Side-chain changes in a minibinder against ATP synthase subunit delta

The target is ATP synthase subunit delta from Candidatus Falkowbacteria.

Target sequence, possibly a single domain: MKITIKQYAQSLYESLAEIESEVDVKVALNNFVKLLSARRSLNKTGKIIAEFEKIWNREQGIVEGELVSAKKLDNGIIELLNCHIVKLLSIKEVNLANQIDKNILGGFIVKVGDTVIDGSVKNQLNNLKNKLIL

Starting binder: NNKKKVNKKETLLIILFLFYGFMYLYLKKKLKRKLDGEDDDEDDDAEIFDEEMYEEFLNVFEEVDEFENVEEIEEGIKKLQKKIKKLKKMLAQ

The predicted pose of the binder on its target:
Amino acid sequence: MKITIKQYAQSLYESLAEIESEVDVKVALNNFVKLLSARRSLNKTGKIIAEFEKIWNREQGIVEGELVSAKKLDNGIIELLNCHIVKLLSIKEVNLANQIDKNILGGFIVKVGDTVIDGSVKNQLNNLKNKLIL
Amino acid sequence: NNKKKVNKKETLLIILFLFYGFMYLYLKKKLKRKLDGEDDDEDDDAEIFDEEMYEEFLNVFEEVDEFENVEEIEEGIKKLQKKIKKLKKMLAQ
Repeated sequence: MKITIKQYAQSLYESLAEIESEVDVKVALNNFVKLLSARRSLNKTGKIIAEFEKIWNREQGIVEGELVSAKKLDNGIIELLNCHIVKLLSIKEVNLANQIDKNILGGFIVKVGDTVIDGSVKNQLNNLKNKLIL
Repeated sequence: NNKKKVNKKETLLIILFLFYGFMYLYLKKKLKRKLDGEDDDEDDDAEIFDEEMYEEFLNVFEEVDEFENVEEIEEGIKKLQKKIKKLKKMLAQ
């Protein structure tokens, strides 16, 4: 039976979830590395690390996403976006990787999982209009 | 059990440092074997993880204990990531 990257990462996460000390974490990681060596899977270590971090963040309520904008956004705006995304998606935390795309004429686009949040200038003006009518 | 309350972020960073440390050692050993002309293929993993590499991995465990705070662990991870990127470029040649 072939063990996938996701299965390796999930198994590691489950073994670490029951461990309470740094010493036991080191023992678990040492045993896991020996397992990878025995299965001739040491070359998969980088992909397993990446998948493990995704599993860990998901279990802690941290969701990863992309922020695409035409220009670098101010840190204050990014912080406001984080707050809105957290409330909108009912998650504890979001981690946005900022990408610059000159083809975007104005505003920004947030991609979190399968969700796309359109922060274009048009949408921002519509949202502001709705709040002012209150 | 104050160690559970230290925070999950610090625990993740310790785990990542150990993994990236191991990945660095693996790539370093693989590059050495390629330069010595012994192997140009990725499927000799079991022969790469020998007693010498295991002892070097134990040194990575000791390195993580020397960090005093989360920021030092994060900086250590970034340094390892840079070394790994360089090794991957050298292996691609």

All structures and outcomes here come from computation, not measurement.

1. What does F61L do in the binder's second helix, where Phe61 lies against target Lys26 and Asn30? It is predicted to boost binding greatly over the starting design, and this candidate becomes the reference, the basis for further mutations and comparisons. Leucine keeps both contacts and the backbone hydrogen bond to Lys26. Binder Val64 now reaches target Glu22 and Lys26, while binder Asp45 loses a hydrogen bond to the backbone of target Asn43. Removing the bulky ring may let the helix settle closer.

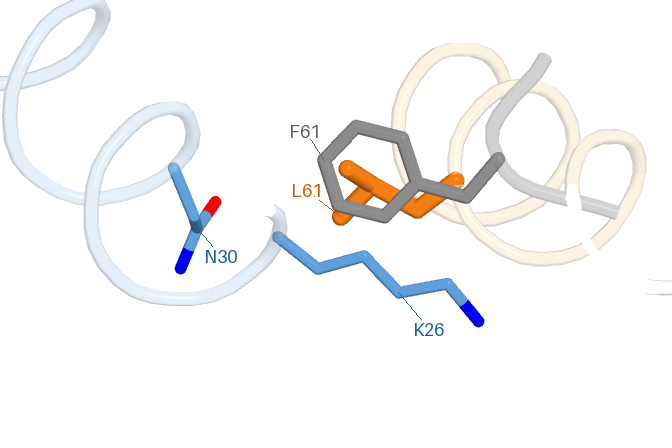
F61L, with the old side chain in gray, the new one in orange, and target Lys26 and Asn30 in blue. These views use one predicted model apiece and draw its polar contacts as dashes; the discussion ignores those that don't recur across predictions.

2. How does F19W fare in the first helix, where binder Phe19 sits among target Leu12, Leu29, Phe32, Thr45, Ile48 and Ile49? The calculation disfavors it. Tryptophan gives up target Leu12 and adds Val33 and Leu36, while binder Phe49 trades target Lys34 for Leu42. The larger ring probably crowds this mostly hydrophobic pocket.

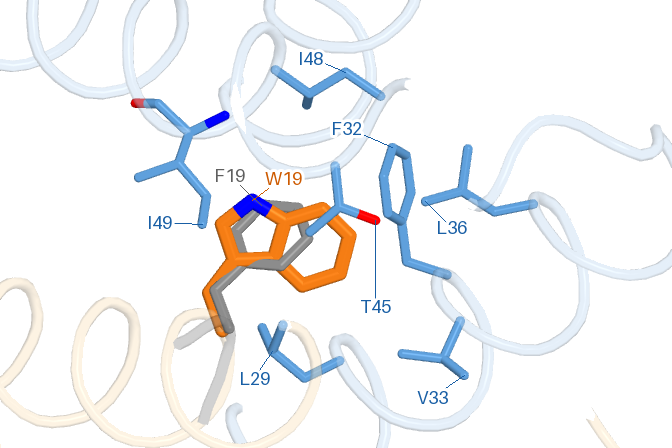
F19W among target Leu29, Phe32, Val33, Leu36, Thr45, Ile48 and Ile49.

3. Binder Tyr20 rests on target Ile49, so what follows from Y20I? This mutation is predicted to be strongly deleterious. The binder can no longer be placed reliably on the target, leaving no new contacts to explain the result.

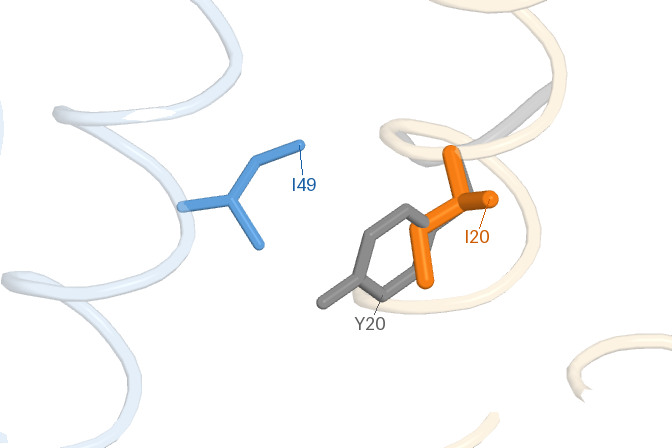
Y20I beside target Ile49.

4. What about L12M, at a first-helix leucine of the binder that touches target Trp56? It is predicted to diminish binding. Methionine keeps Trp56 and extends to target Phe52 and Glu53, so lost contacts are not the explanation. One possibility is the cost of holding a longer, more flexible chain in place.

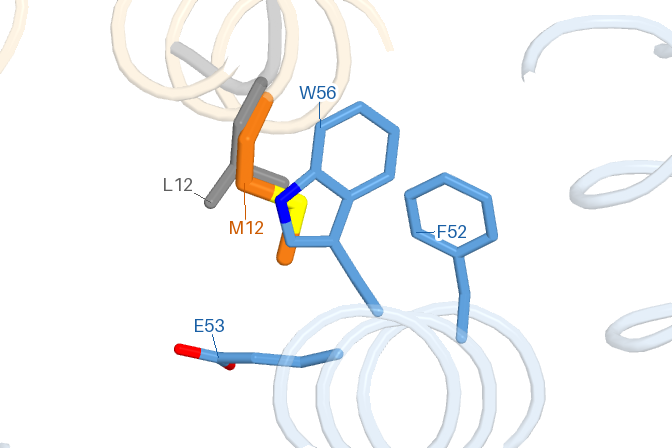
L12M with target Phe52, Glu53 and Trp56.

5. Does L18I matter, given that binder Leu18 meets target Lys26 and Leu29? The mutation is predicted to be beneficial and joins F61L in the reference. Isoleucine retains only Leu29. Elsewhere, binder Phe19 leaves target Leu29, and binder Leu61 leaves target Asn30. Branching nearer the backbone may fit this spot better, but the contacts do not account for the gain.

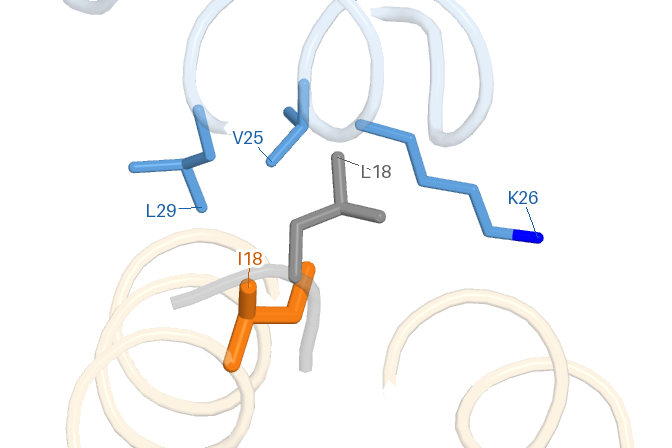
L18I near target Val25, Lys26 and Leu29.

6. What happens with L61Q, where binder Leu61 leans on target Lys26 and hydrogen-bonds to it through the backbone? The change is predicted to be neutral, so leucine stays. Glutamine preserves both interactions and adds a hydrogen bond to target Asn30, but binder Val64 parts from target Glu22 and Lys26. These effects may cancel, and the earlier gain here seems to owe more to removing phenylalanine than to leucine itself.

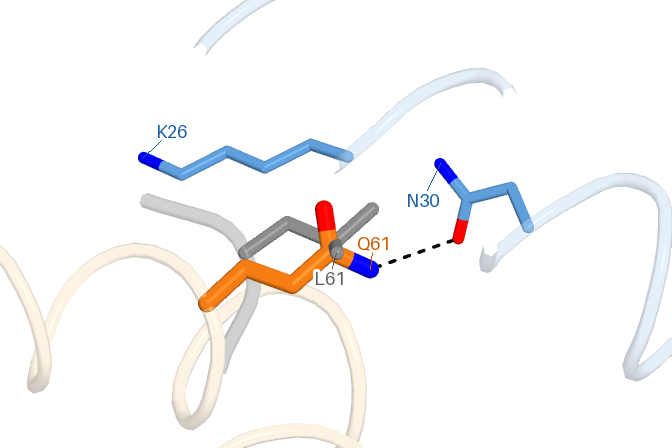
L61Q with target Lys26 and Asn30.

7. How does F19L compare, with binder Phe19 now touching target Leu12, Phe32, Thr45, Ile48 and Ile49? This candidate is favored by the calculation and becomes the reference. Leucine contacts just target Leu29 and Ile49, and binder Val64 loses target Glu22 and Lys26. Together with the tryptophan result, this suggests that the pocket accommodates a modest aliphatic chain more easily than a rigid ring.

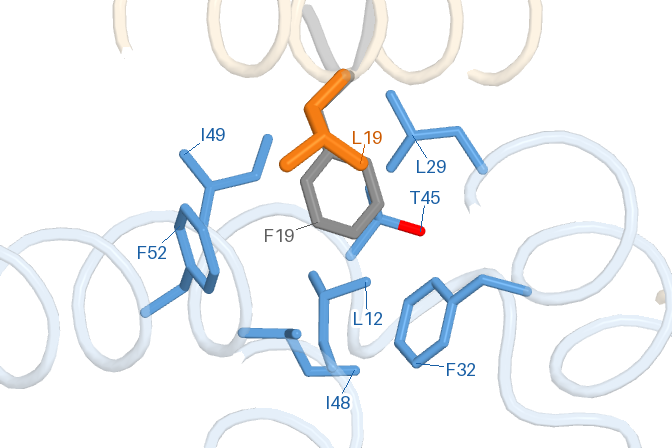
F19L amid target Leu12, Leu29, Phe32, Thr45, Ile48, Ile49 and Phe52.

8. And L19M, which replaces that binder leucine against target Leu29 and Ile49? It is predicted to leave binding about the same, and the reference keeps Leu19. Methionine holds both contacts and adds target Phe32. Being nonpolar and pliable, it plausibly fits much as leucine does.

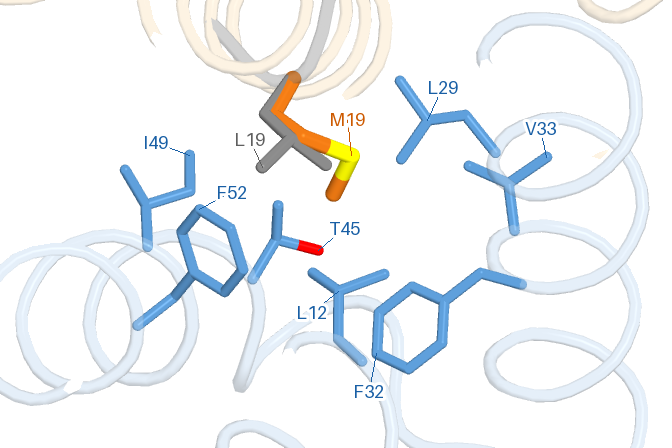
L19M amid target Leu12, Leu29, Phe32, Val33, Thr45, Ile49 and Phe52.

9. What comes of F22Y, which adds a hydroxyl to a binder ring lying on target Val33 and Leu42? The mutation is predicted to be harmful. Tyrosine keeps those neighbors and reaches target Thr45, while binder Met23 slips off target Ile49. The hydroxyl may be shedding water in a greasy spot without gaining a hydrogen bond in return.

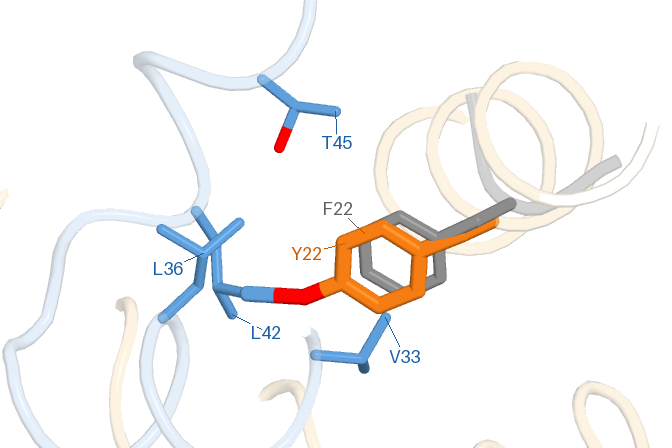
F22Y with target Val33, Leu36, Leu42 and Thr45.

10. Farther along the first helix, binder Tyr26 touches target Leu42 and Asn43, so what does Y26T do? It is predicted to be harmless but brings no advantage, and it is not kept. Threonine touches only Leu42, which binder Ile48 now meets too, perhaps making up for the missing ring.

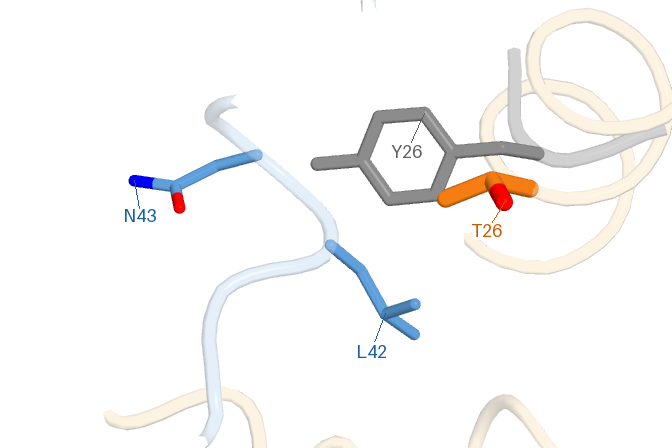
Y26T beside target Leu42 and Asn43.

11. What is the effect of F57V in the second helix, where binder Phe57 covers target Asn30 and Val33? Binding is predicted to diminish. Valine only grazes Asn30, binder Tyr54 loses its hydrogen bond and packing with that residue, and binder Phe22 shifts from target Leu42 to Leu29. Despite some new contacts elsewhere, valine seems too short to support this part of the interface.

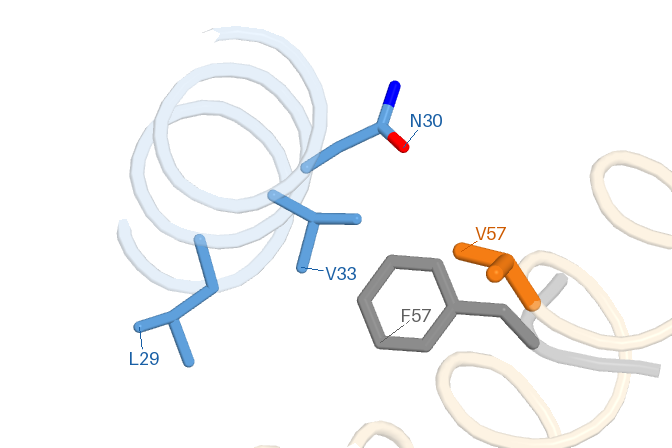
F57V near target Leu29, Asn30 and Val33.

12. Does anything change with N2Y, in a binder loop where Asn2 has no lasting contact with the target? The candidate is predicted to be neutral and is not carried forward. Tyrosine finds no stable partner either, presumably because it lies too far from the target.

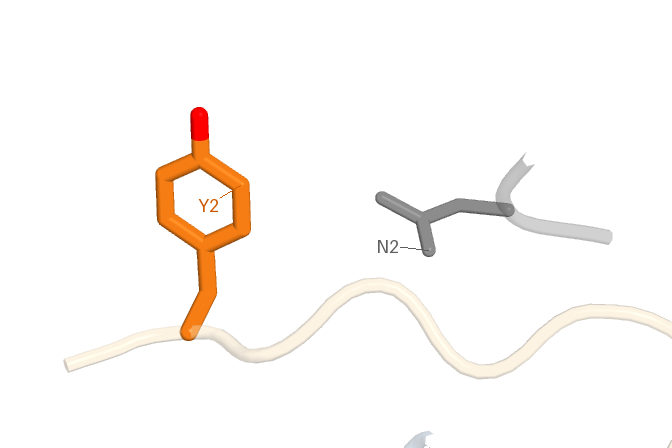
N2Y, with the old binder overlaid on the new pose and no target residue near enough to draw.

13. How does L12V turn out, shortening the binder leucine that rests on target Trp56? It is predicted to be harmless, without displacing the reference. Valine touches target Leu16, Phe52 and Trp56. Nearby, binder Lys9 gains target Trp56, binder Thr11 gains target Leu16, and binder Ile15 exchanges target Trp56 for Leu12. The helix appears to adjust to a shorter chain here more readily than to methionine.

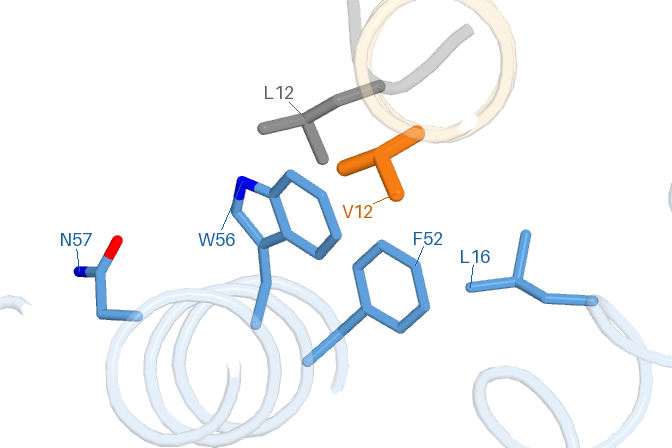
L12V with target Leu16, Phe52, Trp56 and Asn57.

14. What of E62T, which removes a charge from the binder's second helix where Glu62 makes no consistent target contact? The calculation neither favors nor disfavors it, so Glu62 remains. Threonine merely brushes target Lys26, probably too lightly to matter.

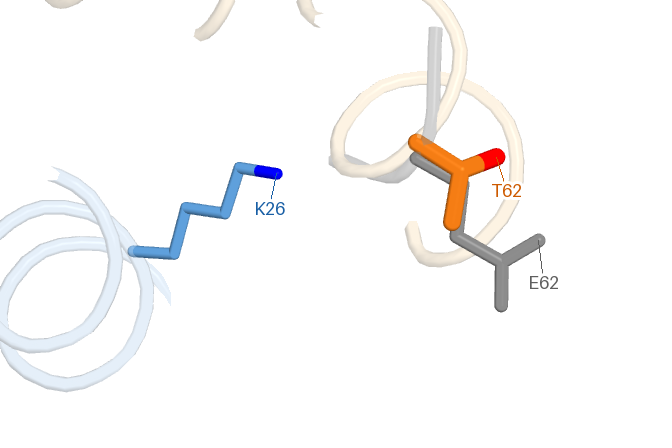
E62T near target Lys26.

15. What happens when F57L puts leucine in place of the binder ring over target Asn30 and Val33? This is predicted to be deleterious. Leucine scarcely reaches Val33, and binder Tyr54 again loses its hydrogen bond to Asn30. Binder Phe22 again moves from target Leu42 to Leu29, and binder Met23 leaves target Ile49. The parallel with valine suggests that the ring's bulk keeps neighboring contacts aligned.

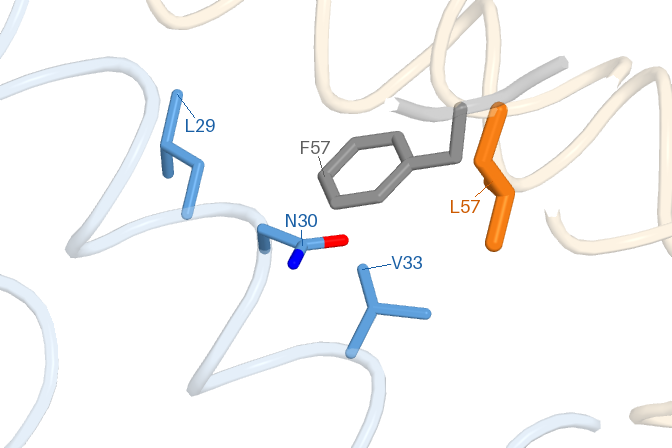
F57L near target Leu29, Asn30 and Val33.

16. How does T11I fare, where binder Thr11 in the first helix touches target Trp56? Its predicted effect is neutral, and the reference stands. Isoleucine keeps Trp56 and adds target Glu20 and Val25, while binder Ile15, Leu19 and Val64 pick up target Val25, Leu12 and Glu22, respectively. Why the extra packing brings no benefit is unclear from the contacts.

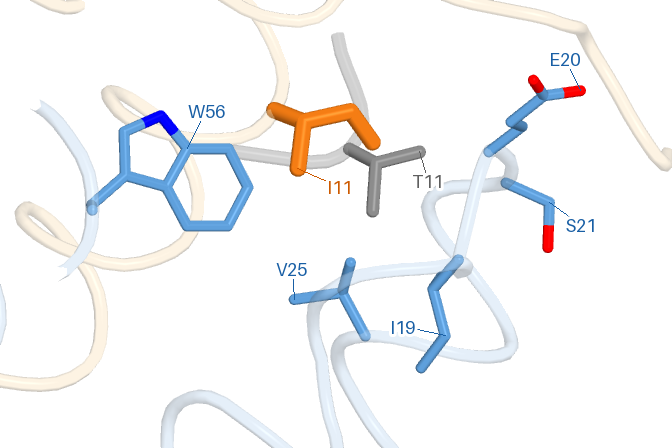
T11I with target Ile19, Glu20, Ser21, Val25 and Trp56.

The best candidate overall carries F61L, L18I and F19L. The calculation strongly favors it over the starting binder, and its interface is modelled with confidence.

Final sequence: NNKKKVNKKETLLIILFILYGFMYLYLKKKLKRKLDGEDDDEDDDAEIFDEEMYEEFLNVLEEVDEFENVEEIEEGIKKLQKKIKKLKKMLAQ

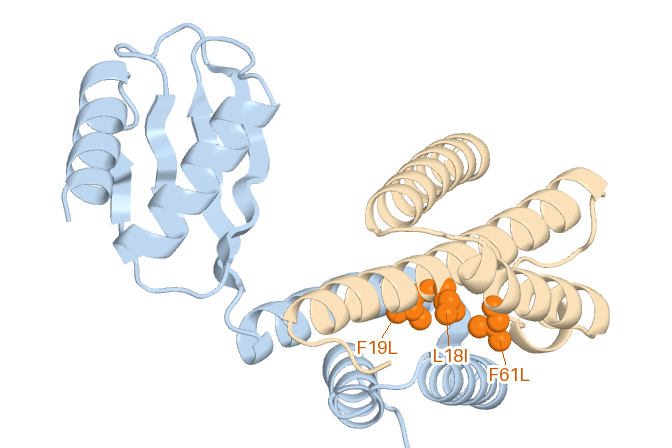
The final complex, with the target in pale blue, the binder in pale orange, and side chains that differ from the start as orange spheres.

What does this target want from a binder? The predictions favor a largely hydrophobic helical face. Binder Thr11, Leu12 and Ile15 gather around target Trp56, binder Ile15, Ile18 and Leu19 meet target Leu29, and binder Leu19, Tyr20 and Met23 cover target Ile49. Binder Phe22, Phe49 and Phe57 converge on target Val33, and binder Phe22, Tyr26 and Asp45 on target Leu42. The second helix adds polar links: binder Tyr54 hydrogen-bonds to target Asn30, while target Lys26 forms a salt bridge with binder Asp65 and a hydrogen bond with the backbone of binder Leu61.

On the binder, the calculation prefers isoleucine to leucine at 18, and favors leucine or methionine at 19, leucine or glutamine at 61, and leucine or valine at 12. It also favors keeping the rings of Tyr20, Phe22 and Phe57, whereas positions 2, 11, 26 and 62 tolerate the mutations tried. It argues against aromatic bulk at 19, phenylalanine at 61, methionine at 12, a hydroxyl on Phe22, smaller aliphatic chains at 57 and, most strongly, isoleucine at 20. Throughout, predicted binding seems to depend more on how well each side chain fits than on how many target residues it touches.